Q: What surface does the binder cover on this target, a DUF222 domain-containing protein from Chloroflexota?

Target: MADINARIQSMIEELAGNEALLEMLETEAATEMLNWGIATAKTVVSKAMELDDFAAELAILPRLKAIRQSMRSIGNWAAGKYADPESRLQLREKLLGNFRLIFGDDSRLPSTEKMDEVLNEVDDQNNRPQQLILKLRQLIEEPG

Starting binder: MRDLSREEKKKRRQNLMIFMVFFDIFSEEIDEETQEIIDEYKRKGNEKKAEKGEKFLEKEQKENEEDKKEWKELLEELQ

Backbone model:
Amino acid sequence: MADINARIQSMIEELAGNEALLEMLETEAATEMLNWGIATAKTVVSKAMELDDFAAELAILPRLKAIRQSMRSIGNWAAGKYADPESRLQLREKLLGNFRLIFGDDSRLPSTEKMDEVLNEVDDQNNRPQQLILKLRQLIEEPG
Amino acid sequence: MRDLSREEKKKRRQNLMIFMVFFDIFSEEIDEETQEIIDEYKRKGNEKKAEKGEKFLEKEQKENEEDKKEWKELLEELQ
């Protein structure tokens, strides 16, 4: 597997010539965002292969889909598709549903109220995906 | 979006561009993990599940490209 930091740097260099964009890249937070998503997927695959379990094998593709769909939903939020309160509820439902698949019933899924608080907190005109991902990570990884 | 100032459009555009860079890298790594599962089914001789995995991967890649196309169109509107 290629070094994630080297791959990020290579793609940033393809955007070279836009100094303002490079300065706005929060490379540390962006790198943490990417590593968290990839590490989650690797953990899902590694545990499924280690267990060699019919149930785990049957669940692995839907879990990988949920990981990918979570990133798509964040991208669509960044694009402004969840700007009104009703569509924001759709985002909450999509994220919670996918988190349930990714982490299973024994993970500490956030309540709908805590998820709404996060989505309202990060809802600004800039729609910064790195901020949403950092808040979602904090919500899932910290005891409630 | 029509109510965004020039500066707000610029910030929104930059945030989406940054996300698209990360989405490409993320998608490639997830594709590698998905292919690893397909290869495991092939090693176990489960051709039916391997074929299902290949169709799954193709569908997910197509959906990624559709979302990226929509995001690129938005970037042009945010100029």

A: The two-helix, 79-residue minibinder covers a largely helical, hydrophobic surface edged by charged residues and loops. All structures and binding effects here are computed, not measured.

Q: How does the first trial go, with binder mutations Phe19→Met and Phe22→Glu?

A: It is disfavored by the calculation. Both sit on the first helix. Met19 keeps the old contacts, but Glu22 loses target Ile8 and Ala30 and lies against Leu25 and Met33, probably a poor setting for a charge.

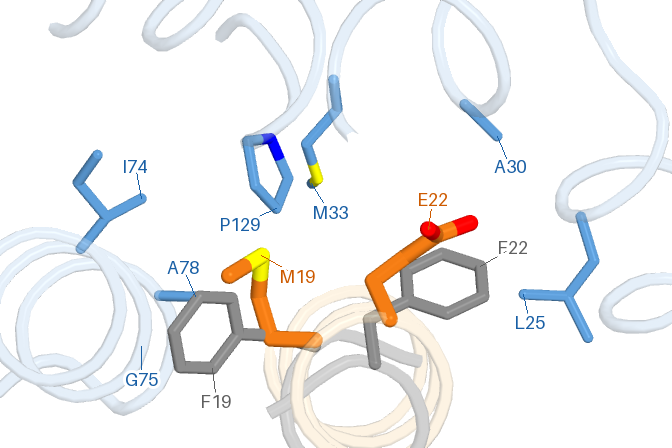
Phe19→Met and Phe22→Glu near target Leu25, Met33 and Ile74, with old side chains gray, new ones orange and target residues blue. In every panel, a dashed line is a polar contact in that particular model; only those that persist from model to model count as bonds in the text.

Q: What about Gln14→Glu, Glu33→Leu and Glu40→Asn, along the first helix?

A: The calculation favors them, and all three enter the running best. Glu14 gives up target Leu21 but forms a salt bridge with Arg128. Leu33 trades a salt bridge to target Lys42 for packing against Ala41, Lys42 and Val45, while Asn40 still touches Met49. Either the new charge pair or the hydrophobic packing could be responsible.

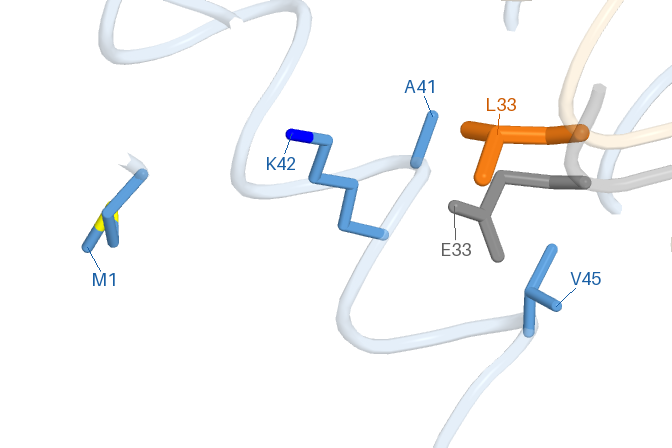
Glu33→Leu beside target Ala41, Lys42 and Val45.

Q: And Glu14→Phe with Asn15→Gly?

A: The calculation is indifferent, so neither is kept. Both residues lose their polar bonds to target Arg128, while Phe14 picks up Leu21. Those bonds seem dispensable, or the new packing compensates.

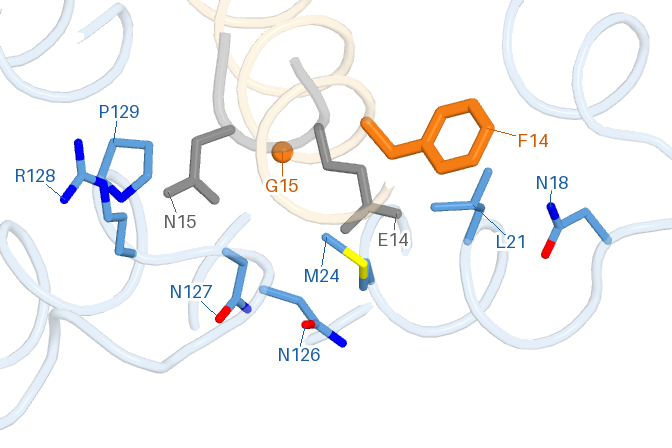
Glu14→Phe and Asn15→Gly near target Leu21, Met24 and Arg128.

Q: How do Val21→Phe and Thr34→Gln fare?

A: The pair is disfavored. Phe21 meets the same target residues as valine, Met11 and Leu15. Gln34, further along the first helix, adds packing on target Leu61 and Leu64 and a hydrogen bond to Arg68. These contacts do not explain the setback.

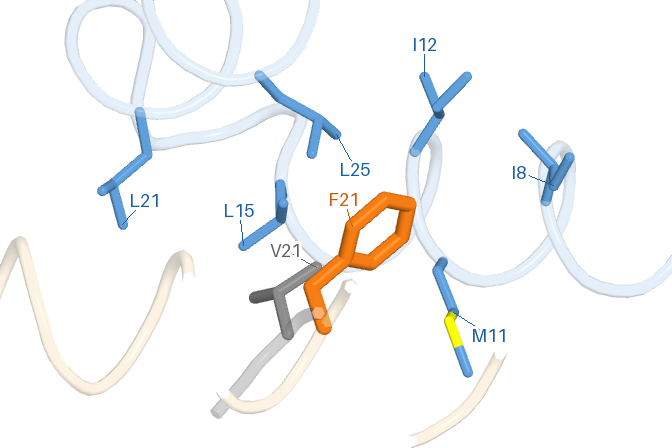
Val21→Phe beside target Met11 and Leu15.

Q: What of Val21→Ile, Glu28→Lys and Glu60→Asp?

A: This trial is disfavored by the calculation. Ile21 keeps valine's partners, and Asp60, on the second helix, forms salt bridges with target Arg68 and Arg72. Lys28 replaces a salt bridge to target Arg7 with a like charge, a plausible cost.

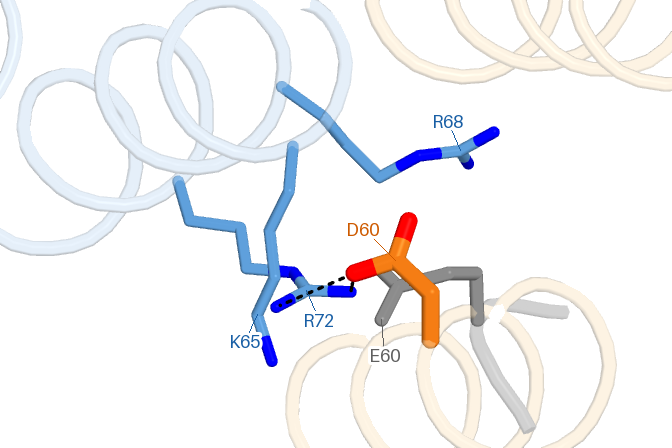
Glu60→Asp near target Lys65, Arg68 and Arg72.

Q: What happens with Asp31→Glu and Trp71→Arg, one on each helix?

A: They are strongly disfavored. Asp31 pairs with target Arg68, and Trp71 rests on Gly75 and hydrogen-bonds to Asn76. Neither replacement holds a stable contact, and the binder shifts, suggesting that one or both originals anchor it.

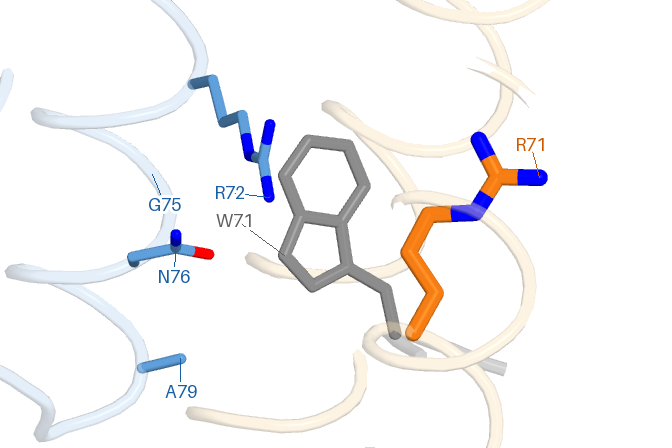
Trp71→Arg near target Arg72, Gly75 and Asn76.

Q: Suppose the trial is Phe22→Tyr, Ile25→Val and Phe26→Arg?

A: The calculation strongly disfavors it. In the middle of the first helix, Tyr22 moves off target Leu25, Ala30 and Met33, and the shorter Val25 loses Arg7, Met11 and Leu34. Arg26 hydrogen-bonds to target Asn35 but abandons Gly37 and Ile67. The hydrophobic core appears disrupted.

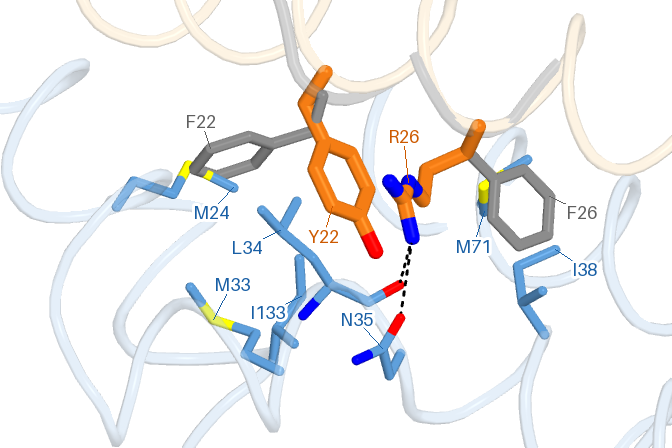
Phe22→Tyr and Phe26→Arg near target Leu34, Asn35 and Met71.

Q: And Lys11→Leu, Phe19→Tyr and Glu60→Lys?

A: These are heavily disfavored. Leu11 cannot keep the hydrogen bond to target Asn126, though Tyr19 preserves its packing and adds one to the Met71 backbone. Lys60 loses the salt bridge to target Arg72 and puts a positive charge against Lys65 and Arg68, which likely hurts.

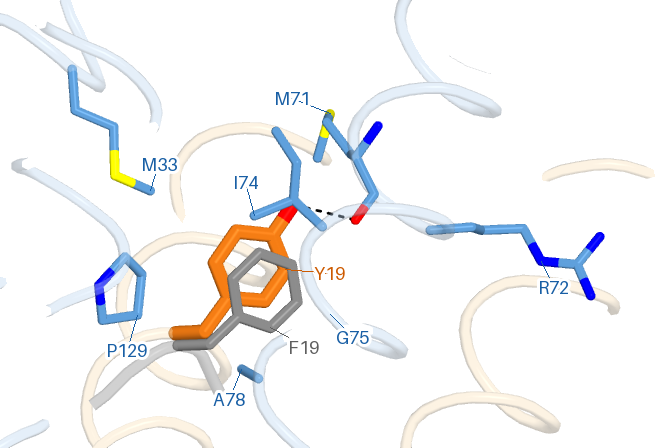
Phe19→Tyr among target Met71, Ile74, Gly75 and Pro129.

Q: How about Arg12→Thr, Phe26→Val and Glu29→Asp, on the first helix?

A: The set is strongly disfavored by the calculation. Thr12 loses target Gly80, while Asp29 forms a salt bridge with Arg7. Val26 only grazes target Gly37, Ile67 and Met71, so it may be too small for the space the ring fills.

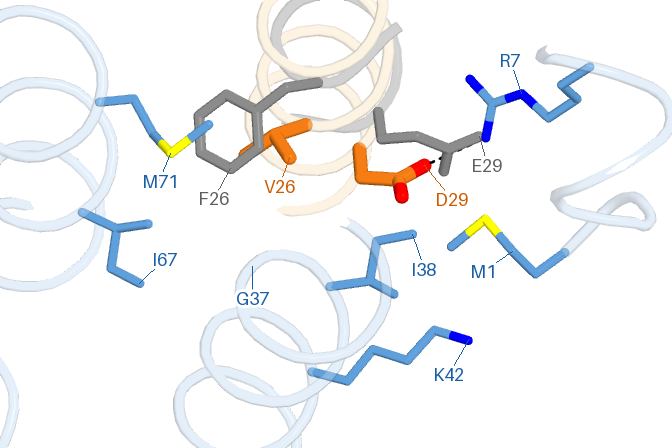
Phe26→Val and Glu29→Asp near target Arg7, Gly37, Ile67 and Met71.

Q: What comes of Asn15→Tyr with Glu29→Gly?

A: The calculation disfavors them. Tyr15 gains target Ala29 but loses the hydrogen bond to Arg128, Gly29 gives up Arg7 and Ile38, and the binder repositions. Added bulk at 15 or a helix-loosening glycine at 29 might be the cause.

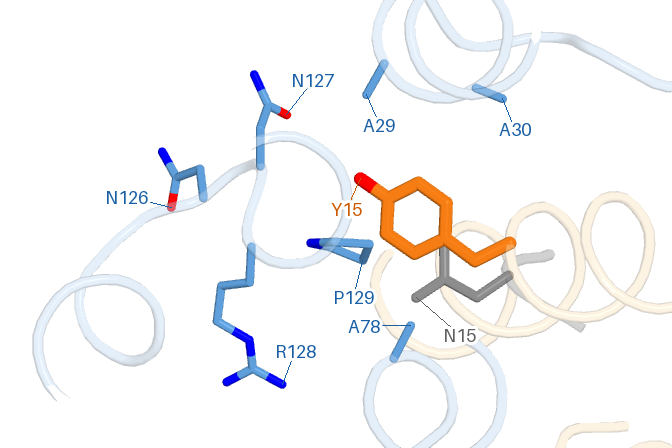
Asn15→Tyr near target Ala29, Arg128 and Pro129.

Q: And Met17→Phe with Phe22→Leu?

A: This pair is favored, and both join the running best. Phe17, on the first helix, lies against target Leu21 as methionine does. Leu22 keeps target Leu25, Ala30, Met33 and Gln130 but loses Leu34, while binder Phe26 gains target Ile38. A smaller hydrophobic residue at 22 may let the core settle, though neither mutation is tested alone.

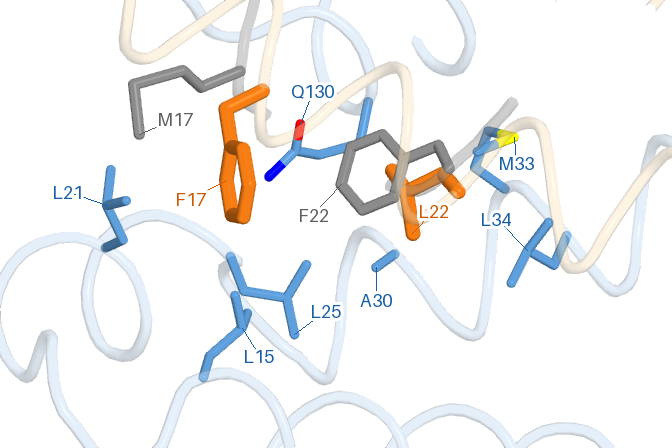
Met17→Phe and Phe22→Leu near target Leu21, Leu25, Ala30 and Met33.

Q: What do Phe17→Gln, Tyr41→His and Glu63→Tyr do?

A: They are neither favored nor disfavored, and the running best stands. Gln17 mostly withdraws from target Leu21, His41 gains Glu57, and Tyr63, on the second helix, loses salt bridges to Lys65 and Arg72. This hints that neither Phe17 nor Glu63 is essential.

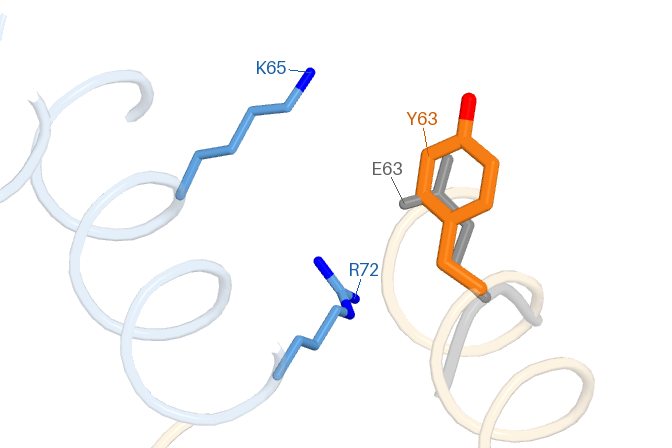
Glu63→Tyr near target Lys65 and Arg72.

Q: How about Asn64→Ala and Leu74→Thr, on the second helix?

A: They are disfavored by the calculation. Position 64 makes little contact either way, and Thr74 still meets target Ala79, though it is less hydrophobic than leucine. Binder Glu14 and Asn15 lose their polar bonds to target Arg128, but the contacts offer no clear explanation.

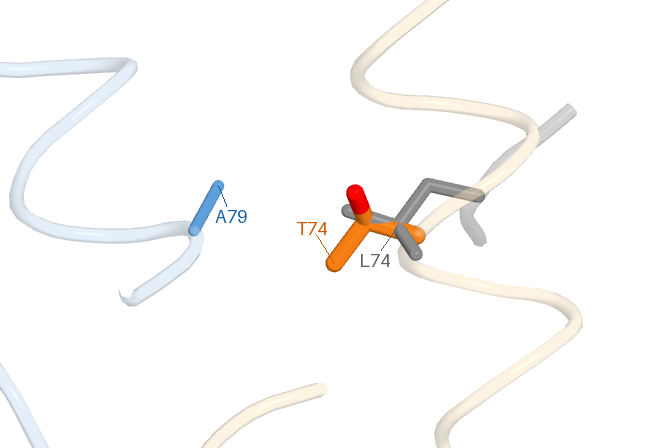
Leu74→Thr beside target Ala79.

Q: What about Phe17→Trp, Phe19→Asn and Leu22→Met?

A: The calculation disfavors this combination. Trp17 adds target Leu15, and Met22 exchanges Leu25 for Pro129. The small, polar Asn19 keeps target Gly75 but loses Met71, Ile74 and Pro129, probably leaving that hydrophobic patch underfilled.

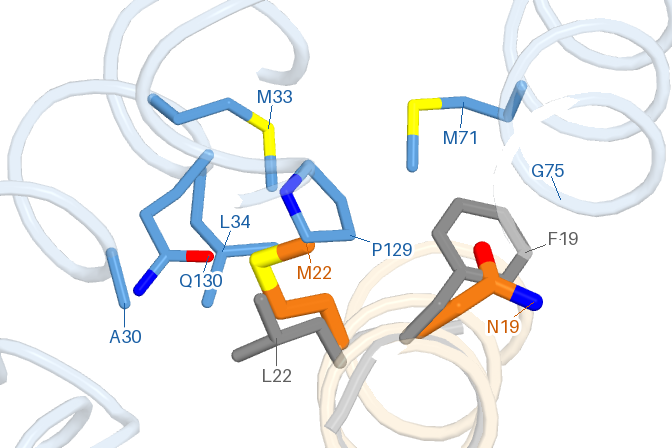
Phe19→Asn and Leu22→Met near target Met33, Met71, Gly75 and Pro129.

Q: And Phe26→Lys, Phe56→Tyr and Glu60→Thr?

A: They are strongly disfavored. Lys26 reaches target Asn35 but leaves Gly37, Ile38 and Ile67, and Thr60 loses salt bridges to Lys65 and Arg72. Tyr56, on the second helix, adds a hydrogen bond to the target's Lys65 backbone, and the binder shifts. Lost core packing and charge pairing could both contribute.

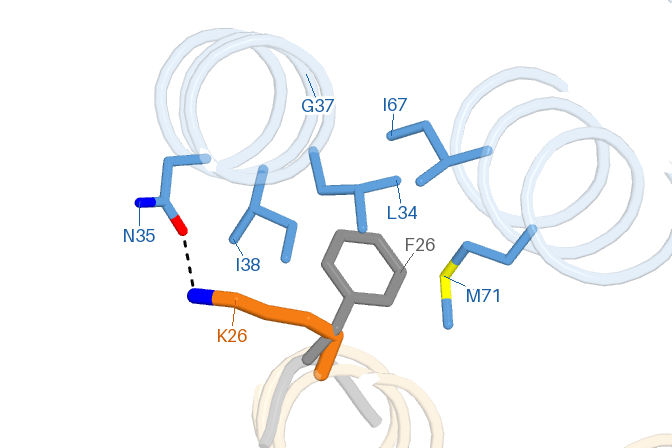
Phe26→Lys near target Asn35, Gly37, Ile38 and Ile67.

Q: How do Leu22→Met, Glu28→Asp and Asn64→Ser fare?

A: The calculation finds them about even with the running best, so none is kept. Met22 retains leucine's partners and adds target Leu34, Asp28 preserves the salt bridge to Arg7, and Ser64 hydrogen-bonds to Arg68. Conserving the chemistry at 22 and 28 seems tolerated.

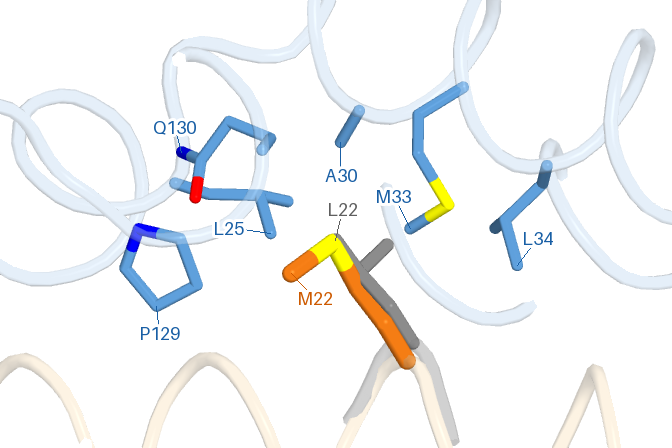
Leu22→Met among target Leu25, Ala30, Met33 and Leu34.

Q: Which design is best overall?

A: The one carrying Gln14→Glu, Met17→Phe, Phe22→Leu, Glu33→Leu and Glu40→Asn. The calculation strongly favors it over the start and predicts its interface with confidence.

Final binder: MRDLSREEKKKRRENLFIFMVLFDIFSEEIDELTQEIIDNYKRKGNEKKAEKGEKFLEKEQKENEEDKKEWKELLEELQ

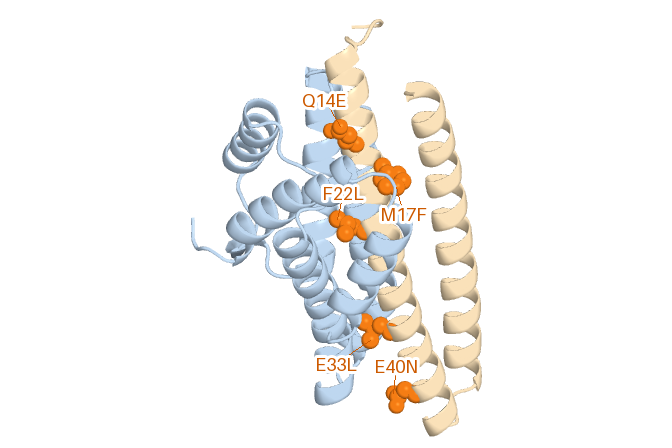
The final complex, with the target pale blue, the binder pale orange and side chains that differ from the start as orange spheres.

Q: What does this target want from a binder?

A: The predictions favor a hydrophobic core on the first helix: Phe19 against target Met71 and Ile74, leucine or methionine at 22 against Leu25 and Met33, Ile25 against Met11, and Phe26 against Gly37 and Ile67. Leu33 extends that stripe. Around it they favor acidic residues at 28 and 29 facing target Arg7, Asp31 facing Arg68 and Glu60 facing Lys65 and Arg72, along with Trp71 over Gly75. Binder positions 14, 17 and 63 look more permissive.

The predictions argue against charged or small replacements in the core and against lysine opposite the target's arginines, and new hydrogen bonds do not rescue such designs. Since every trial combines mutations, each preference for a single position remains an inference.